# Nanobody mutations against a CARD domain-containing protein from Culicinae

Target sequence: MADEVEEVYALLSRHRLTIIRELDQTNLIQILVKNSVINVEDEEQINSEVELEKRCDQLIEVVAKDGFEKFKQFCYAIETECSQLISDLINDKLSQSNEDSKEDTTALITDDYSMENGRTA

Starting nanobody, numbered sequentially like the target: DVQLQESGGGLVQAGGSLRLSCAASGSISSFRAMGWWRQAPGKEREFVARINNRGRTDLADSVKGRFTISIDSAENTLALQMNRLKPEDTAVYYCFAVDRNSYWGQGTQVTVSS

In silico complex, binder last:
């Protein structure tokens, strides 16, 4: 668990600038609350910071604290509205796993939540 | 390969203070973050504190106001200043560092007697 928390923290920290841009250009925090990735207390913690860079640091802390499970929820929530961030995260995971590994990194991050059995019109 | 070594653990009475240090092979400024986790007997590891490469610190609620995390540039070490120690702070304290990978020290025992 501790390894997962710090791995997610490092991964998100590598993409700090993209997260800052999404915080500035989208409703990223509200997207995460709407999808129950973070709760109201987490939202207050993040928004207590005036500077976007500091908000980004708080967001990274909140998302990383529960390891890969929360990270997967985060990725599901942002897939359609923060496409550059999700793309950057996928590319990073592919670089880390750089082989036919035990687990498809792209499927871990994207395919599970983009595959809905109930196609809607 | 990164090596981390903790020091400064020991036995201290409740209300006392202790300073942990973590030395890393190579420059500690190259990590995205460093910090401390702890593990009490029979419990899972618990986050204590983290400092990132921009100097931002995060501390667990249970230690806010009592613990301070810092980088000592002159010594090339990470430090954890622990004040007003309580018996519940008793644990093995592990240094960590992260870049693309996570690295962990062997741990140092802190024991706080009542």
């Amino acid at each position: 668990m501790a390894d997962e928390v710090e791995e997610v923290y490092a991964l998100l920290s590598r993409h700090r600038l993209t997260i800052i841009r999404e915080l500035d250009q989208t409703n990223l925090i509200q997207i995460l609350v709407k999808n129950s990735v973070i709760n109201v207390e987490d939202e207050e913690q993040i928004n207590s910071e005036v500077e976007l860079e500091k908000r980004c640091d708080q967001l990274i802390e909140v998302v990383a604290k529960d390891g890969f499970e929360k990270f997967k929820q985060f990725c599901y929530a942002i897939e359609t509205e923060c496409s550059q961030l999700i793309s950057d995260l996928i590319n990073d995971k592919l670089s880390q796993s750089n082989e036919d590994s035990k687990e498809d990194t792209t499927a871990l991050i994207t395919d599970d939540y983009s595959m809905e059995n109930g196609r809607t019109a | 390969d990164v090596q981390l070594q903790e020091s400064g653990g020991g036995l201290v009475q409740a209300g006392g203070s202790l300073r942990l240090s973590c030395a890393a092979s190579g420059s500690i400024s190259s990590f995205r973050a460093m910090g401390w986790w702890r593990q009490a007997p029979g419990k899972e590891r618990e986050f204590v504190a983290r400092i990132n490469n921009r100097g931002r610190t995060d501390l667990a609620d249970s230690v806010k106001g009592r613990f301070t995390i810092s980088i000592d540039s002159a010594e090339n070490t990470l430090a954890l200043q622990m004040n007003r120690l309580k018996p519940e702070d008793t644990a093995v304290y592990y240094c960590f560092a992260v870049d693309r990978n996570s690295y962990w020290g062997q741990g140092t025992q802190v024991t706080v007697s009542s």

The structures and binding outcomes described here come from computational prediction, not measurement.

## Design 1: R50Y, D99E, R100E

What happens when CDR2 and CDR3 change together?

Prediction: The modelled interface deteriorates sharply, and no reliable pose emerges. In the starting nanobody, R50 forms a salt bridge with target E6, R100 forms one with target D92, and D99 makes a backbone hydrogen bond to target R14. Losing both bridges is a plausible cause, but the mutations cannot be judged separately.

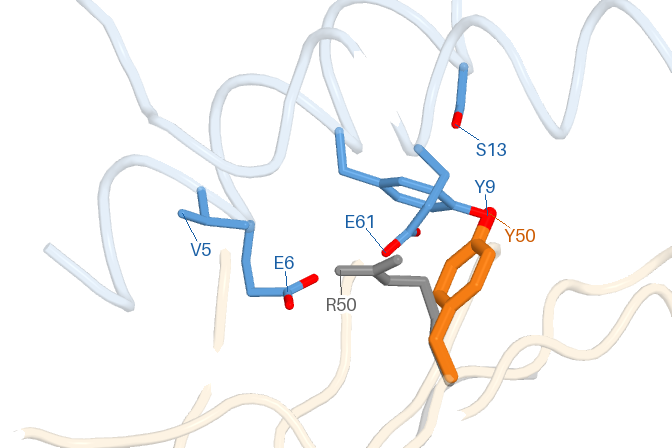
R50Y laid onto the earlier pose near target E6, Y9 and E61, with the old side chain gray, the new one orange and target residues blue. Here and below, any dashes link polar atoms that lie close in one sampled model; a bond that most other predictions lack is treated as absent in the text.

## Design 2: R56Y

How does tyrosine compare with arginine at this CDR2 position?

Prediction: It outperforms the starting nanobody in silico. R56 had a salt bridge with target D57, whereas Y56 rests against target K54 and D57 and hydrogen-bonds to Q58. A broad ring with a polar tip may suit this patch of mixed charges. The design becomes the incumbent, the best so far and the basis for further mutations.

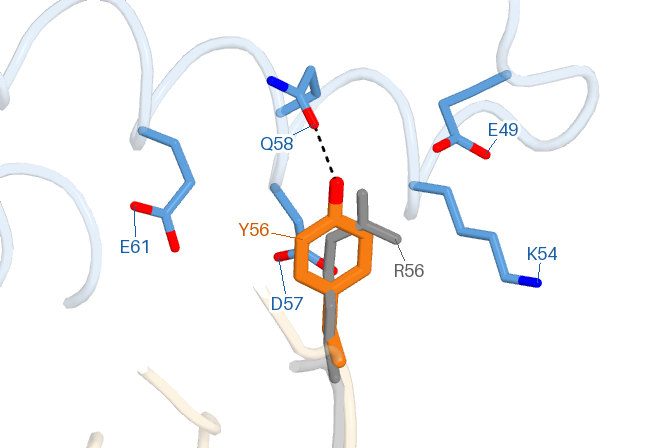
R56Y with target K54, D57 and Q58.

## Design 3: A33V, R50I, S102K

What follows from one mutation in each CDR?

Prediction: The design underperforms badly in silico, with no dependable pose. In the incumbent, A33 lies against target Y9, S102 only grazes target D3, and R50 now bridges target E6 and E61. Isoleucine cannot pair with those acids, a likely cost that this combination does not isolate.

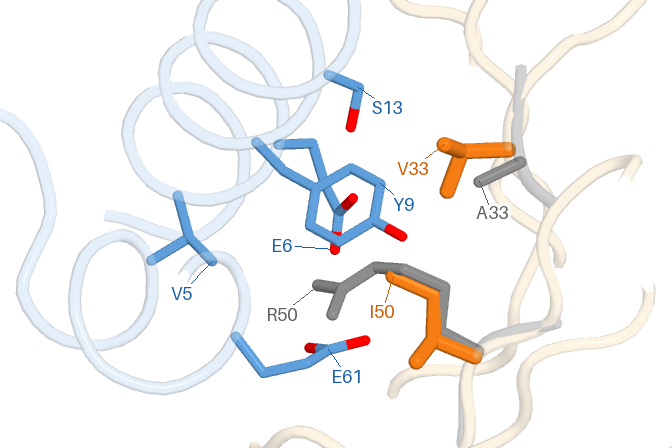
R50I and A33V laid onto the earlier pose near target E6, Y9 and E61.

## Design 4: R32D

What does reversing this CDR1 charge do?

Prediction: The modelled interface deteriorates greatly, leaving the pose uncertain. Binder R32 lies against target S13 and R14. Aspartate might be expected to complement that arginine, so these contacts do not explain the result.

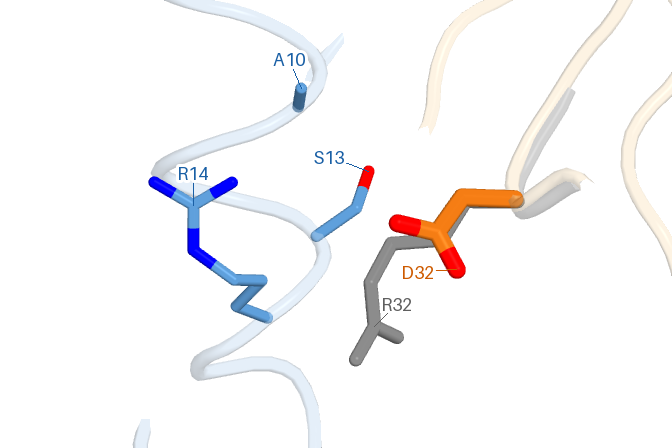
R32D laid onto the earlier pose beside target A10, S13 and R14.

## Design 5: Y56S

How does a smaller hydroxyl side chain fare in CDR2?

Prediction: It underperforms the incumbent by a wide margin in silico, and the binder finds no convincing placement. Serine lacks the reach of Y56 toward target K54, D57 and Q58. This particular background appears to depend on those contacts.

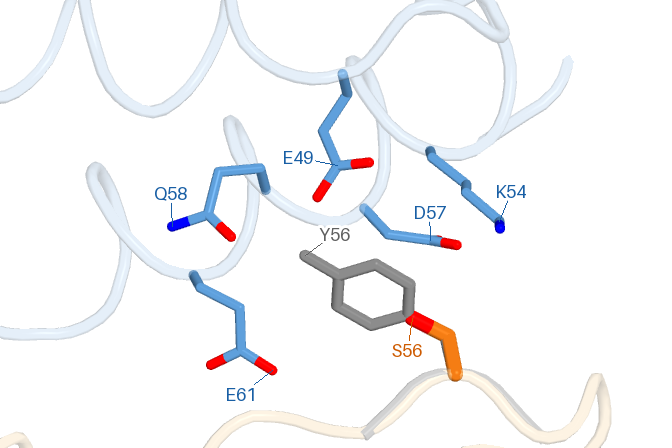
Y56S laid onto the earlier pose near target K54, D57 and Q58.

## Design 6: F96Y, D99R, R100K

How does CDR3 respond to these mutations?

Prediction: The modelled interface deteriorates severely, with no trustworthy pose. In the incumbent, F96 contacts target E6, D99 makes a backbone hydrogen bond to target R14, and R100 pairs with target D92. Another positive charge near R14 could be unfavorable, though any of the mutations might be responsible.

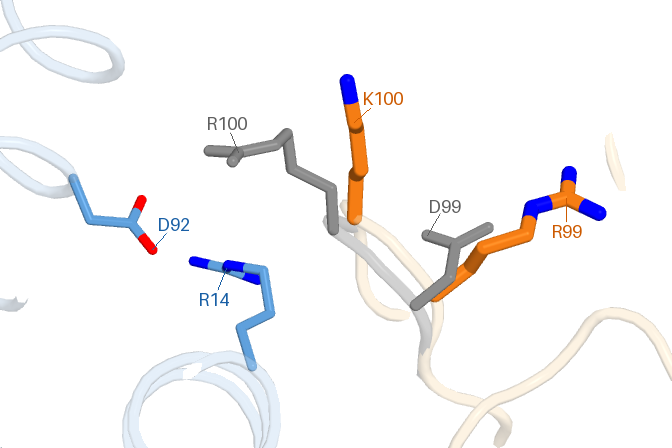
R100K and D99R laid onto the earlier pose with target R14 and D92.

## Design 7: R54Y

What is the effect of replacing this CDR2 arginine with tyrosine?

Prediction: The modelled interface improves. Binder R54 formed a salt bridge with target E53 but sat close to the positive target R16. Y54 keeps contact with R16 as the pose shifts, and relief from repulsion probably outweighs the lost bridge. The new incumbent carries R54Y and R56Y.

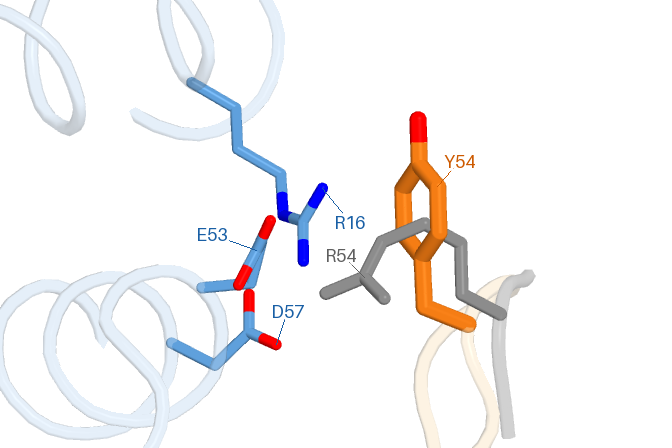
R54Y with target R16, E53 and D57.

## Design 8: F96W

How does a larger ring behave in CDR3?

Prediction: It underperforms heavily in silico, and no clear pose is found. Binder F96 sits against target E6, a residue that also pairs with binder R50. Tryptophan may be too bulky to preserve that arrangement.

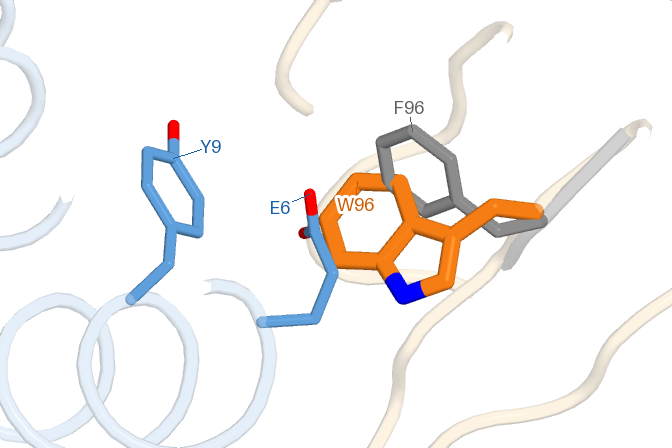
F96W laid onto the earlier pose beside target E6 and Y9.

## Design 9: D99N

What happens when this CDR3 acid becomes an amide?

Prediction: The modelled interface deteriorates steeply, without a credible pose. Binder D99 only brushes target A10 and R14, so direct contacts explain little. Its charge may help attract R14 or shape the loop.

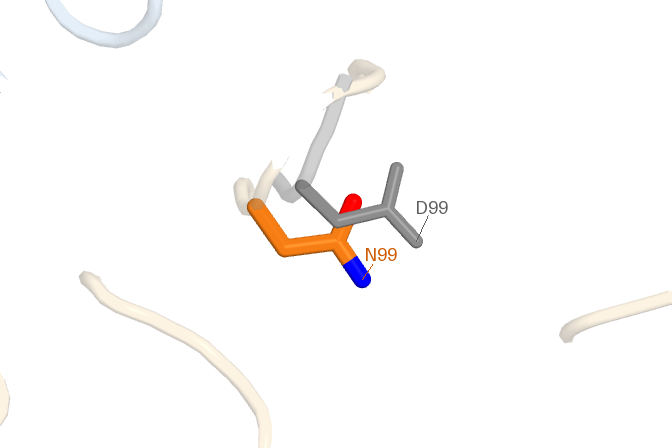
D99N, with no target residue close enough to be drawn.

## Design 10: N101R

What does an added positive charge in CDR3 do?

Prediction: The design performs about level with the incumbent in silico. N101 had no stable target contact, and R101 only skims target E7. The pose shifts, bringing binder V98 and S102 against E7, but without an overall gain. The mutation is not kept.

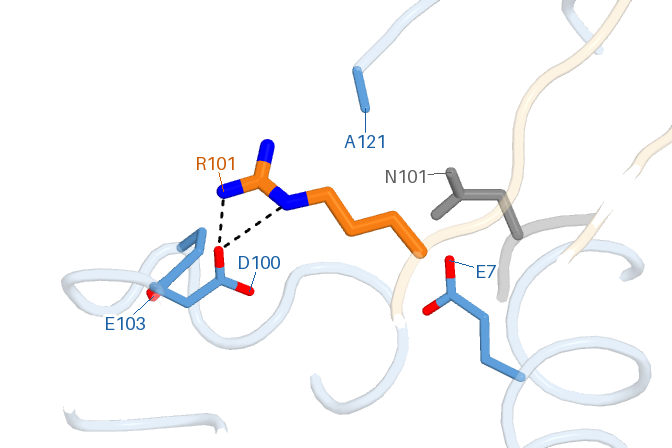
N101R with target E7, D100 and E103.

## Design 11: A33I, R50L, D58Y

How do less polar side chains fare across CDR1 and CDR2?

Prediction: The modelled interface deteriorates drastically, and the pose is unresolved. Binder A33 contacts target Y9, while binder D58 sits near the like-charged target E61. Any relief from removing that acid may be outweighed by losing the R50 bridges to target E6 and E61, or by crowding Y9.

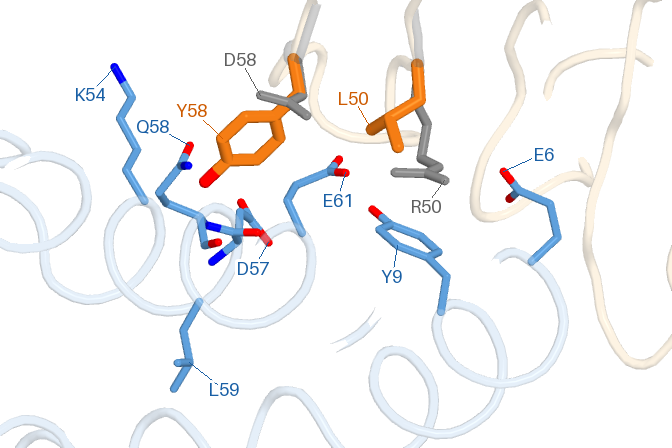
D58Y and R50L laid onto the earlier pose near target E6, Y9 and E61.

## Design 12: R32Q, Y54D, Y56W

What comes of changing CDR1 along with these CDR2 tyrosines?

Prediction: This combination greatly underperforms in silico and yields no reliable pose. In the incumbent, R32 contacts target R14, Y54 lies against target R16, and Y56 hydrogen-bonds to target E49 and Q58. Losing the Y54 ring or the Y56 hydroxyl could matter, but their effects are entangled.

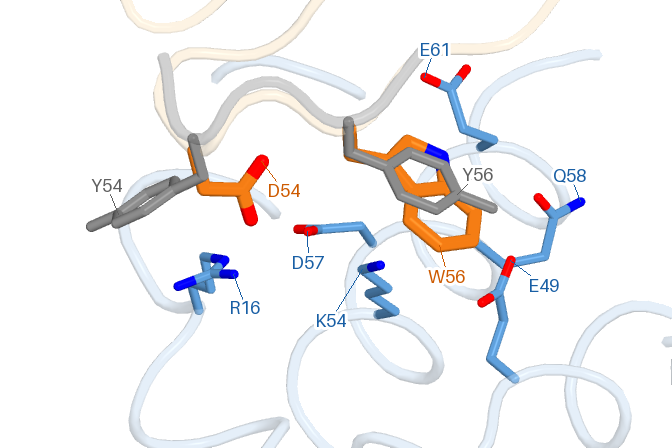
Y56W and Y54D laid onto the earlier pose near target R16, E49 and Q58.

## Design 13: Y56N

How does an amide compare with this CDR2 tyrosine?

Prediction: The modelled interface deteriorates markedly, with no settled pose. Asparagine can form hydrogen bonds, but is probably too short to reach target E49 and Q58 while covering K54 and D57, as Y56 does in this incumbent.

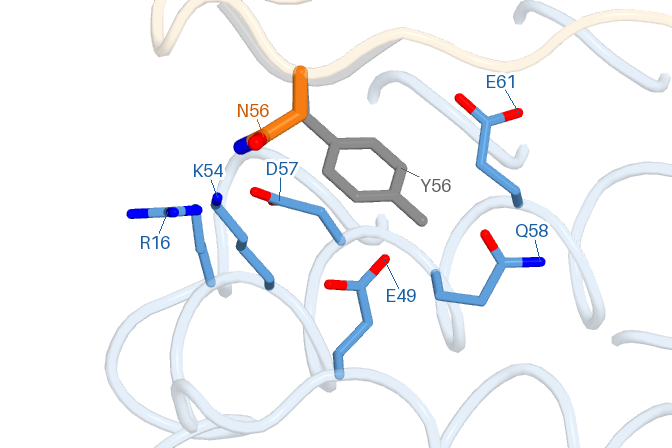
Y56N laid onto the earlier pose near target E49, K54, D57 and Q58.

## Design 14: R50N

What does a neutral, polar residue do at this CDR2 position?

Prediction: The design falls far behind in silico, with no dependable placement. Binder R50 lies along target Y9 and bridges E6 and E61. Asparagine has neither its length nor its charge, which suggests that polarity alone is insufficient.

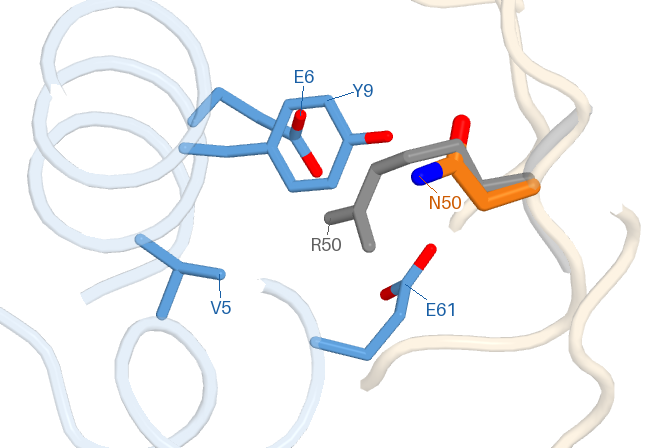
R50N laid onto the earlier pose beside target E6, Y9 and E61.

## Design 15: R50Y

How does a ring fare at the same position?

Prediction: A large deterioration of the modelled interface again leaves the pose undefined. Tyrosine could in principle stack on target Y9, but cannot form salt bridges with E6 and E61. Every replacement of binder R50 so far removes its charge, making that the likeliest common cause.

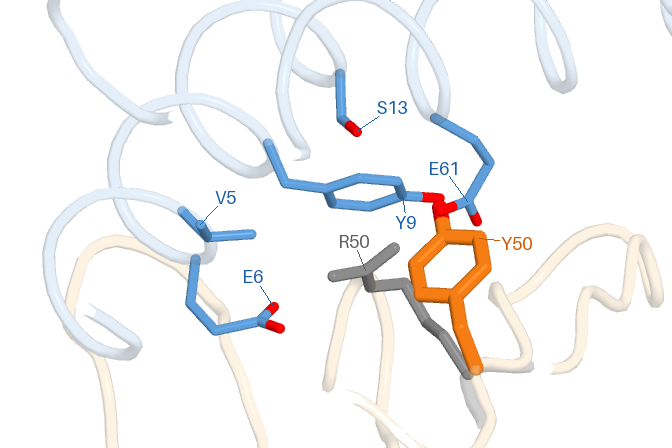
R50Y laid onto the earlier pose beside target E6, Y9 and E61.

## Design 16: R32D, D58R, N101R

What happens when charges change in all three CDRs?

Prediction: The design strongly outperforms the incumbent in silico and replaces it. In a shifted pose, binder D32 adds a salt bridge to target R14, which R32 merely contacted. Binder R58 rests against target E61, removing a pairing of like charges, and the previously unengaged position 101 now bridges to target D100. Binder Y54 gains hydrogen bonds to target R16 and D57, while Y56 trades packing against target K54 and Q58 for E61.

Better charge matching probably explains the gain, but no single mutation earns the credit. Alone, N101R changed little, and R32D did much worse in an earlier background.

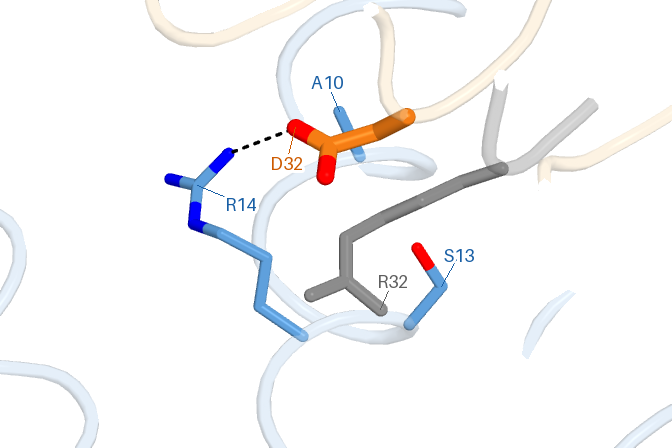
R32D with target A10, S13 and R14.

## Design 17: F96W, D99S, R100F

How does this incumbent respond to a more aromatic CDR3?

Prediction: The modelled interface deteriorates substantially as the pose shifts. W96 contacts target Y9 instead of E6, and S99 loses the backbone hydrogen bond to target R14. F100 only grazes R14, giving up the bonds R100 made to target D92 and Q96. Binder D32 also loses its bridge to R14, suggesting that CDR3 helps position CDR1.

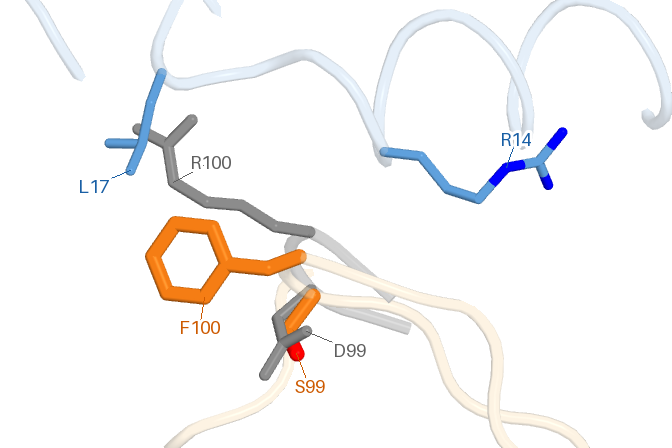
R100F and D99S near target R14 and L17, with the old binder laid onto the new pose.

## Design 18: Y56S

What does serine at this CDR2 position do in the current background?

Prediction: In silico performance is essentially unchanged, and the incumbent stays. Y56 contacts target D57 and E61 and hydrogen-bonds to Q58, whereas S56 scarcely reaches D57. The mutation was very costly in design 5, so contacts gained since then may have made the ring dispensable.

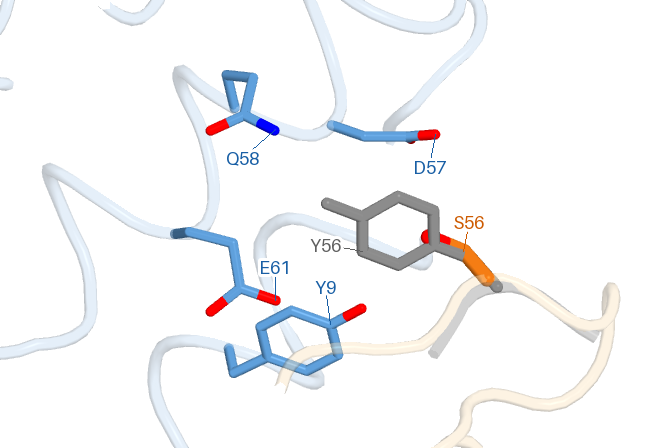
Y56S with target D57, Q58 and E61.

## The best design

Design 16, carrying R32D, R54Y, R56Y, D58R and N101R, has a confidently predicted interface and far outperforms the starting nanobody in silico.

Final sequence: DVQLQESGGGLVQAGGSLRLSCAASGSISSFDAMGWWRQAPGKEREFVARINNYGYTRLADSVKGRFTISIDSAENTLALQMNRLKPEDTAVYYCFAVDRRSYWGQGTQVTVSS

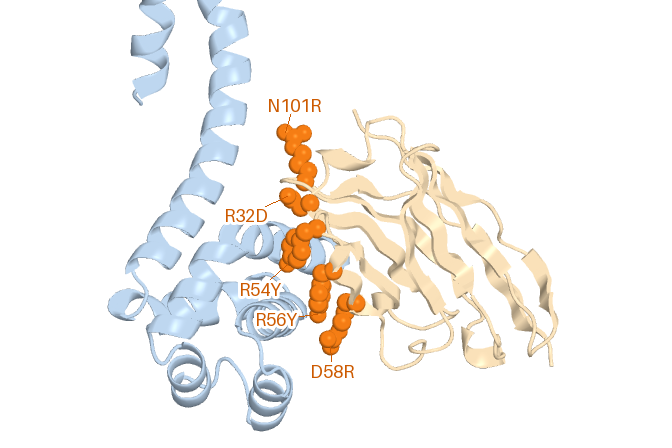
The whole final complex, with the target pale blue, the binder pale orange and side chains that differ from the start as orange spheres.

## What this target wants from a binder

The predictions favor charges matched locally to a largely acidic, helical surface. Binder R50 appears central, spanning target E6 and E61. Arginines at binder positions 58 and 101 suit target E61 and D100, and aspartate at 32 suits target R14, although these three are favored only as a set.

Tyrosine is favored at binder position 54, beside target R16. At 56 it helps early, but serine does about as well in the final background. The models also favor keeping F96 and D99 in CDR3, and probably R100, which pairs with target D92 but was never changed alone. Framework W37 and W104 cover the target's first helix around A2 and E6, though neither was varied.

The predictions disfavor neutral residues at binder position 50, tryptophan at 96, loss of the acid at 99, and arginine at 54 facing target R16. They also show that a mutation's effect can depend on the rest of the binder, so an earlier outcome deserves rechecking once the pose moves.